Side-chain recognition between a minibinder and an acyl carrier protein

The target was an acyl carrier protein from Alphaproteobacteria, possibly a single domain of it, and the binder was a helical minibinder of 86 residues. The structures and binding outcomes described here all came from calculation, and none from experiment.

Target sequence: MIVSPYQLVAEALNCDPASLNAGSGLNRHPDWDSMGHLNVMLALERLYGIEINDQSIVRFGAMAEIIAHHSGMTGNGG

Starting design: MKSRREKIAENYEEYKERFREKMAELAEEFEQLNSEPARKMREALKAEIRRILEELDPEELVEMFFNHEPIYLYLKYRRILRKLKQ

Predicted complex (target, then binder):
Amino acid sequence: MIVSPYQLVAEALNCDPASLNAGSGLNRHPDWDSMGHLNVMLALERLYGIEINDQSIVRFGAMAEIIAHHSGMTGNGG
Amino acid sequence: MKSRREKIAENYEEYKERFREKMAELAEEFEQLNSEPARKMREALKAEIRRILEELDPEELVEMFFNHEPIYLYLKYRRILRKLKQ
Repeated sequence: MIVSPYQLVAEALNCDPASLNAGSGLNRHPDWDSMGHLNVMLALERLYGIEINDQSIVRFGAMAEIIAHHSGMTGNGG
Repeated sequence: MKSRREKIAENYEEYKERFREKMAELAEEFEQLNSEPARKMREALKAEIRRILEELDPEELVEMFFNHEPIYLYLKYRRILRKLKQ
């Protein structure tokens, strides 16, 4: 089972999933700071198999990119 | 409207505690390997955490958090940990 992007990020940031939207991201949400982003990246690696590197740290600092990645993993949104 | 640096500075103790806790997770993994290289790395990690949290002045710490240096420091030690587990 592939964890939903809102649940993944909310758990990593220890915040309410309802506080997140597609415009959320590193430094664009109160709990999404440098320490929070470390937790997001670790969750992406563990649950989505993403390799952590300079490119992915930047790319997945945007909720929209995490959502897009998840959609590609589930195909037509299963 | 407060800058990112001001927000970090105002929540300084929280940032330090979150950093300490995250790095402690790695230190525990080094300890569980129960080998001399892992013990040496655990002690090096603990010394670096102590230096950062207790010896750097507050302005240097705010800059460290502002520049996302905790992410790269964590990954550095995690790479070492993974190599020792091989």

The starting design met the target mainly through its first and fourth helices. On helix 1, R4 hydrogen-bonded to target N27, Y15 and R18 engaged target D33, and K22 lay along target M35, L38 and L42 while hydrogen-bonding to N39. Binder R18, F19, F65 and P70 also surrounded target M35, and the loop residue H68 rested against target L26 and S34. On helix 4, I71, Y72, Y74 and L75 covered target H37, L38, L42, I52 and I57, while R78 and R82 formed salt bridges with target E45.

Each candidate carried replacements in the binder and was compared with the current lead, initially the starting design.

1. R4K+D57T+R82V was computed to be unfavorable. K4 still touched target N27 but lacked arginine's hydrogen bond, and V82 could not maintain the salt bridge to target E45. Loop position 57 had no steady contact with either side chain. The lost polar interactions probably accounted for the decline, though neither was tested alone.

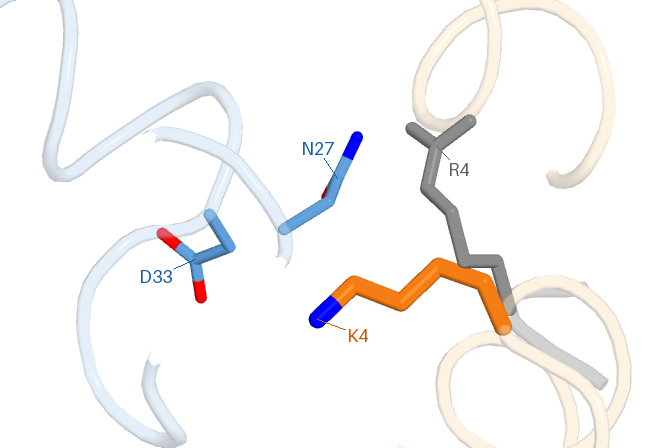
R4K near target N27 and D33, with the old side chain in gray, the new one in orange and target residues in blue. Each close-up shows one of several predicted models, with close polar atoms joined by dashes; a bond that most other predictions lack is treated as absent in the text.

2. K22R+Y72F was predicted to diminish binding sharply. The candidate could not be placed reliably, so its contacts were unknown. Arginine put a broad charged group where lysine had run along target M35, L38 and L42 to reach N39, while phenylalanine removed the hydroxyl from a ring beside target I57. Either could have been responsible.

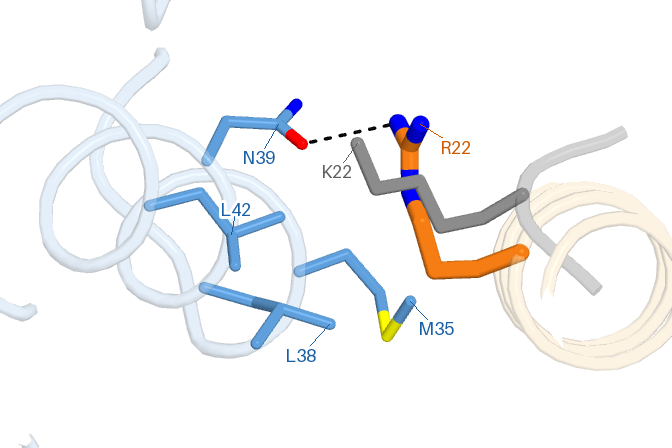
K22R beside target M35, L38, N39 and L42.

3. The calculation strongly disfavored R18K+K22N+P70A, and no dependable pose emerged. All three original residues had touched target M35, and R18 had also paired with D33. Shortening them together may have stripped too much cover from the methionine.

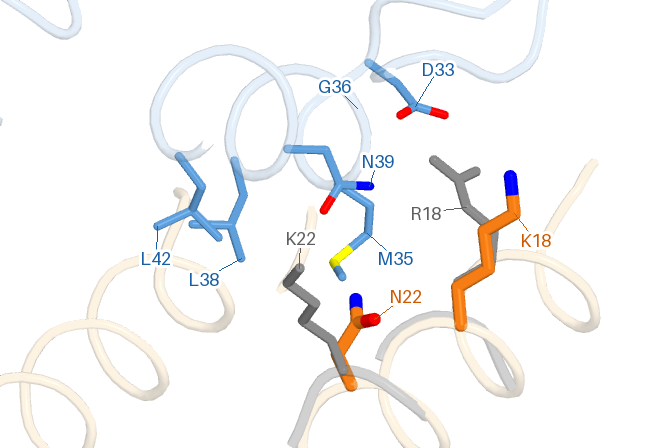
K22N and R18K, overlaid on the earlier design's pose, with target D33, M35, G36, L38, N39 and L42.

4. R4K+Y74F left predicted binding essentially unchanged, and the lead stood. F74 covered target L38 and L42 as tyrosine had, suggesting that the hydroxyl mattered little. K4 again lacked the hydrogen bond to target N27, while binder I71 picked up target I57. This made the loss of R82's salt bridge the likelier explanation for candidate 1.

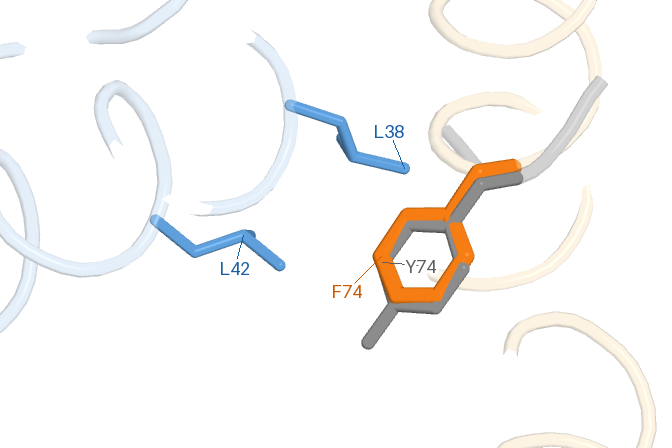
Y74F against target L38 and L42.

5. F19L+H68D+Y74W was predicted to boost binding greatly and became the current lead. L19 kept the contact with target M35. D68 gave up histidine's packing against target L26 but hydrogen-bonded to N27 and S34, whose amide and hydroxyl groups suit a carboxylate. The larger ring of W74 extended from target L38 and L42 to I52. Nearby, binder I71 gained target I57, and L75 gained N53 and D54. The new hydrogen bonds and the wider nonpolar cover were both plausible contributors.

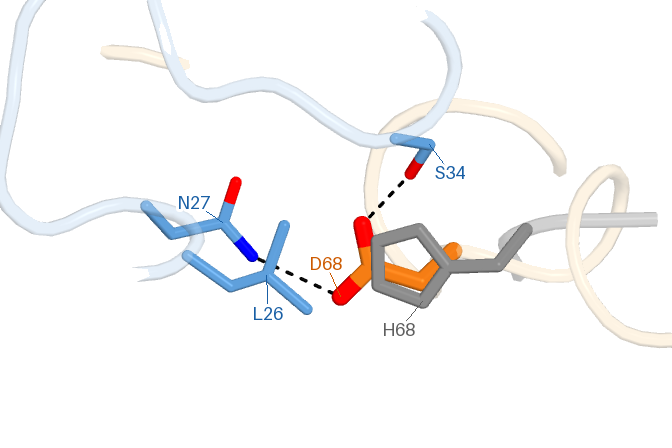
H68D among target L26, N27 and S34.

6. W74R+R78Y was computed to be highly unfavorable. The binder adopted a different pose in which neither new residue steadily touched the target. The pair had removed both the ring over target L38, L42 and I52 and the positive charge opposite E45. Arginine presumably suited that nonpolar patch poorly, and tyrosine could not form a salt bridge.

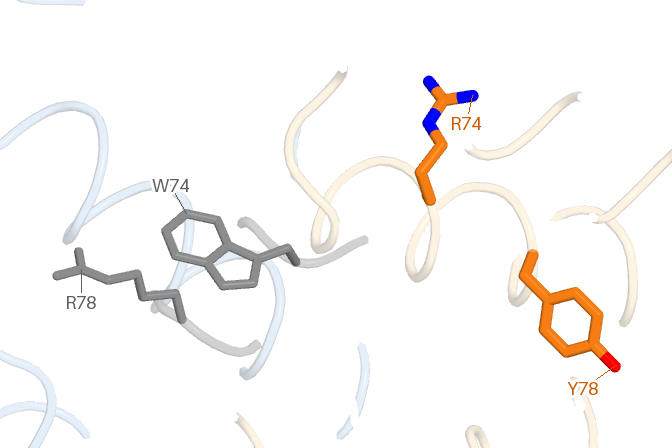
W74R and R78Y, with the old binder overlaid on the new pose and no target residue near enough to draw.

7. R4Y+L19K was heavily disfavored by the calculation, which found no convincing binding arrangement. Tyrosine displaced the arginine that had hydrogen-bonded to target N27, and lysine brought charge to a position that had packed against M35. Burying that charge could have been costly, but the two effects were not separated.

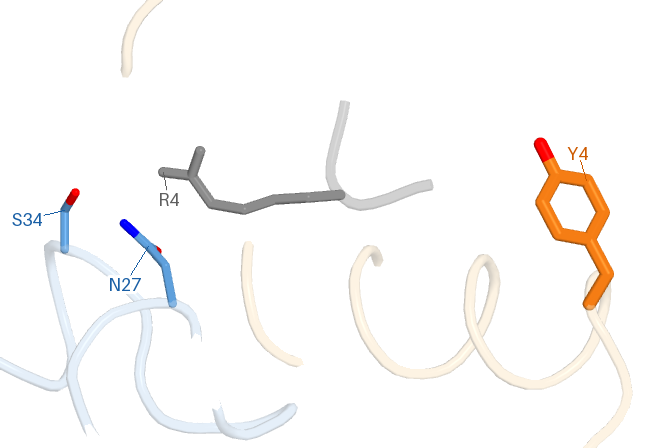
R4Y, overlaid on the earlier design's pose, near target N27 and S34.

8. Predicted binding diminished with R18L+D68N. L18 still lay against target M35 but lost the salt bridge to D33. N68 packed against target L26 and S34 without aspartate's hydrogen bonds to N27 and S34, and binder I71 lost target L38. Binder Y15 gained target M35 and F65 gained a backbone hydrogen bond to target S34, apparently too little to make up for the two charged groups.

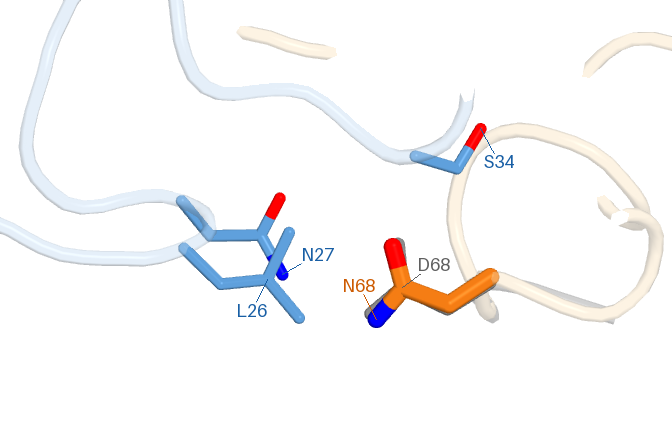
D68N beside target L26, N27 and S34.

9. For L19H+F65N, the computed outcome was very unfavorable, and the pose was uncertain. L19 had packed against target M35, whereas F65, on helix 3, had only grazed S34 in this lead. Both replacements made nonpolar positions more polar, which may have disturbed the methionine's surroundings or the binder's own packing.

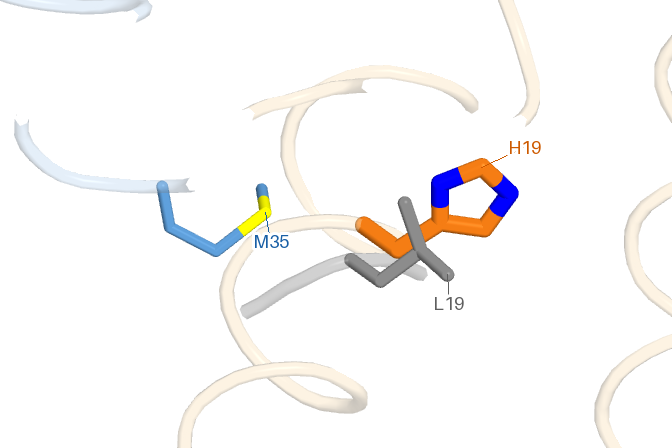
L19H, overlaid on the earlier design's pose, next to target M35.

10. The calculation favored K22I+R82V, which became the current lead. I22 kept contact with target L38 but gave up lysine's contact with M35 and hydrogen bond to N39. R82 by now only brushed target E45 and E51, so valine sacrificed less than in candidate 1. Binder Y15 gained target M35 and P70 gained S34, while D68 lost its hydrogen bond to S34 and L75 lost I52. An uncharged branched side chain may have suited target L38 better, though the contacts alone did not explain the gain.

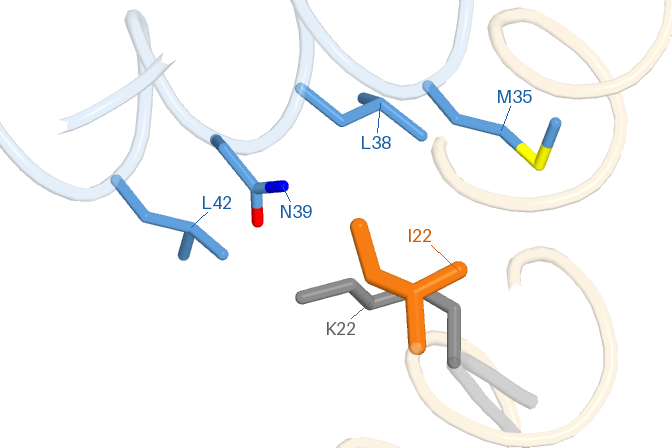
K22I facing target M35, L38, N39 and L42.

11. K7R+D57T+E69K was computed to be about neutral and was not retained. On helix 1, R7 packed against target P30 in place of lysine's hydrogen bond to its backbone. Positions 57 and 69 had no steady target contact before or after. Binder Y15 added packing against target D33, and I71 against L26, without evident net benefit.

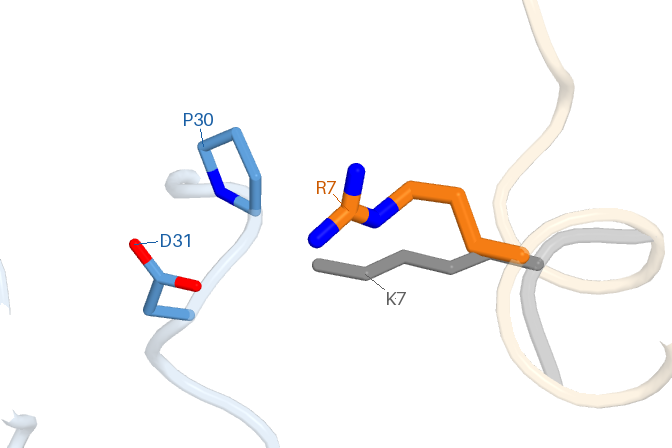
K7R near target P30 and D31.

12. L19F+R79K was computed to be favorable and took over as the current lead. The restored F19 only skimmed target M35, where leucine had packed against it. On helix 4, K79 preserved arginine's salt bridge to target D54, and binder I71 gained target L26. These modest shifts gave no clear reason for the improvement.

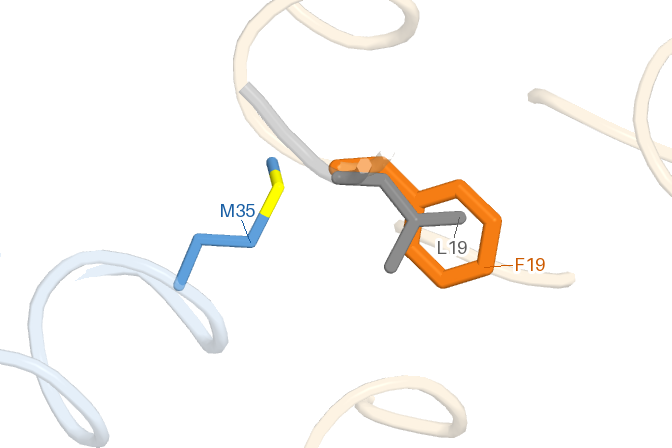
L19F next to target M35.

13. K7R+W74F was disfavored by the calculation. R7 scarcely reached target P30 and lacked the backbone hydrogen bond. F74 retained target L38 but lost L42 and I52, while binder P70 gained target M35. Because K7R had been tolerated in candidate 11, the smaller ring was the likelier cause.

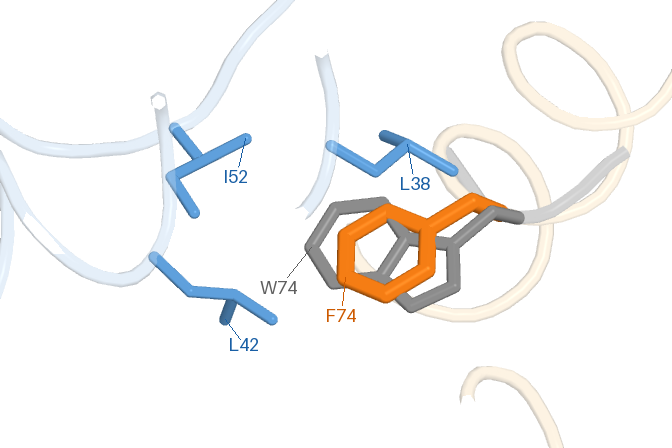
W74F with target L38, L42 and I52.

14. R42A+R78K made no appreciable difference to predicted binding, so the lead was kept. Binder position 42, on helix 2, had no steady target contact either way. K78 maintained the salt bridge to target E45 and also packed against I52, suggesting that either long, positive side chain could serve.

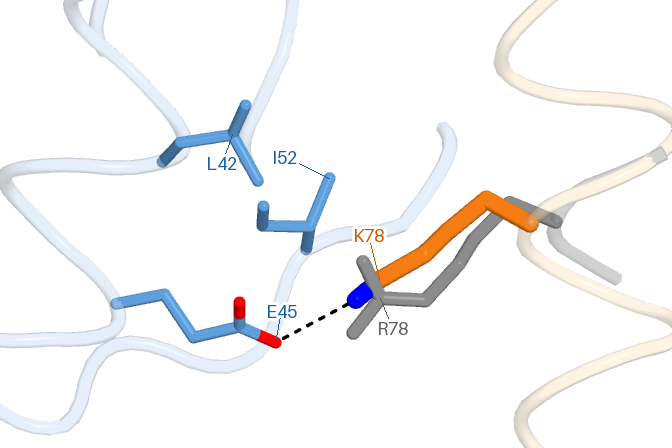
R78K among target L42, E45 and I52.

15. A large drop in binding was predicted for I22V+W74F. V22 touched target L42 instead of L38, and F74 kept L38 and I52 but lost L42. Binder P70 gained target M35, but R18 lost its salt bridge to D33 and L75 its packing against D54. Shrinking two side chains over the same nonpolar patch may have unsettled the wider interface.

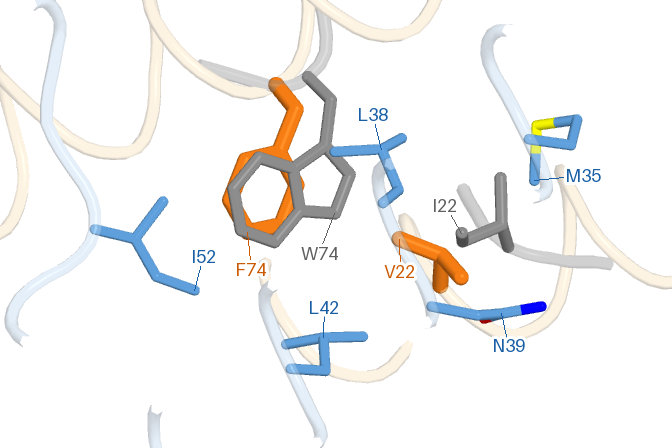
W74F and I22V with target M35, L38, N39, L42 and I52.

16. F65M+R78V was computed to be strongly unfavorable and yielded no trustworthy pose. Methionine replaced a ring that packed against target M35 in this lead, and valine had neither the reach nor the charge to pair with E45. Losing that salt bridge was a plausible cause, although position 65 could also have contributed.

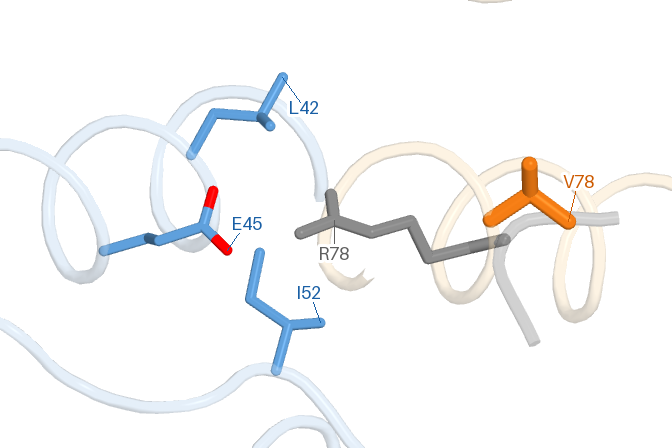
R78V, overlaid on the earlier design's pose, with target L42, E45 and I52.

Candidate 12 was the best design overall, with a confidently modelled interface and far better predicted binding than the start. It carried K22I+H68D+Y74W+R79K+R82V, position 19 having returned to phenylalanine.

Final design: MKSRREKIAENYEEYKERFREIMAELAEEFEQLNSEPARKMREALKAEIRRILEELDPEELVEMFFNDEPIYLWLKYRKILVKLKQ

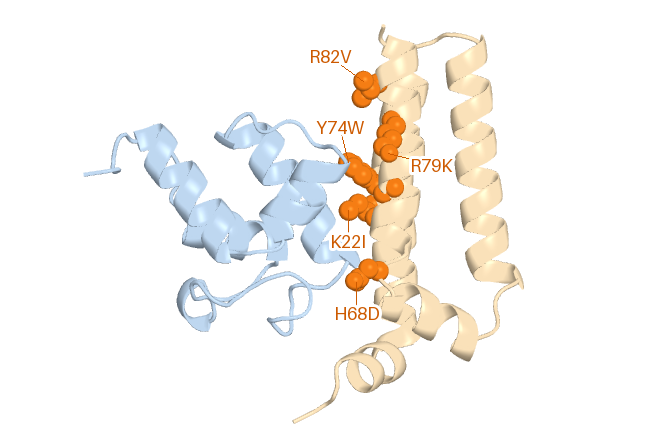
The whole final complex, with the target in pale blue, the binder in pale orange and side chains that differ from the start as orange spheres.

The predictions favored broad nonpolar cover at the center of this site. Binder W74 spanned target L38, L42 and I52, with I22 beside L38, while I71 and L75 carried the packing across target L26, H37, I57 and their neighbors. Target M35 was enclosed by binder Y15, R18 and F65, with a nonpolar residue preferred at nearby position 19.

Around that center, the predictions favored matched polar partners: binder R18 and Y15 for target D33, arginine or lysine at 78 for E45, either at 79 for D54, and aspartate at 68 beside N27 and S34. The hydrogen bonds from binder R4 and K7 appeared less critical.

The changes to avoid were a smaller ring or a charge at 74, polar residues at 19, loss of F65, shortening of I22, and neutral residues at 18, 68 or 78. Each appeared only alongside other replacements, so these preferences remain inferences about predicted binding.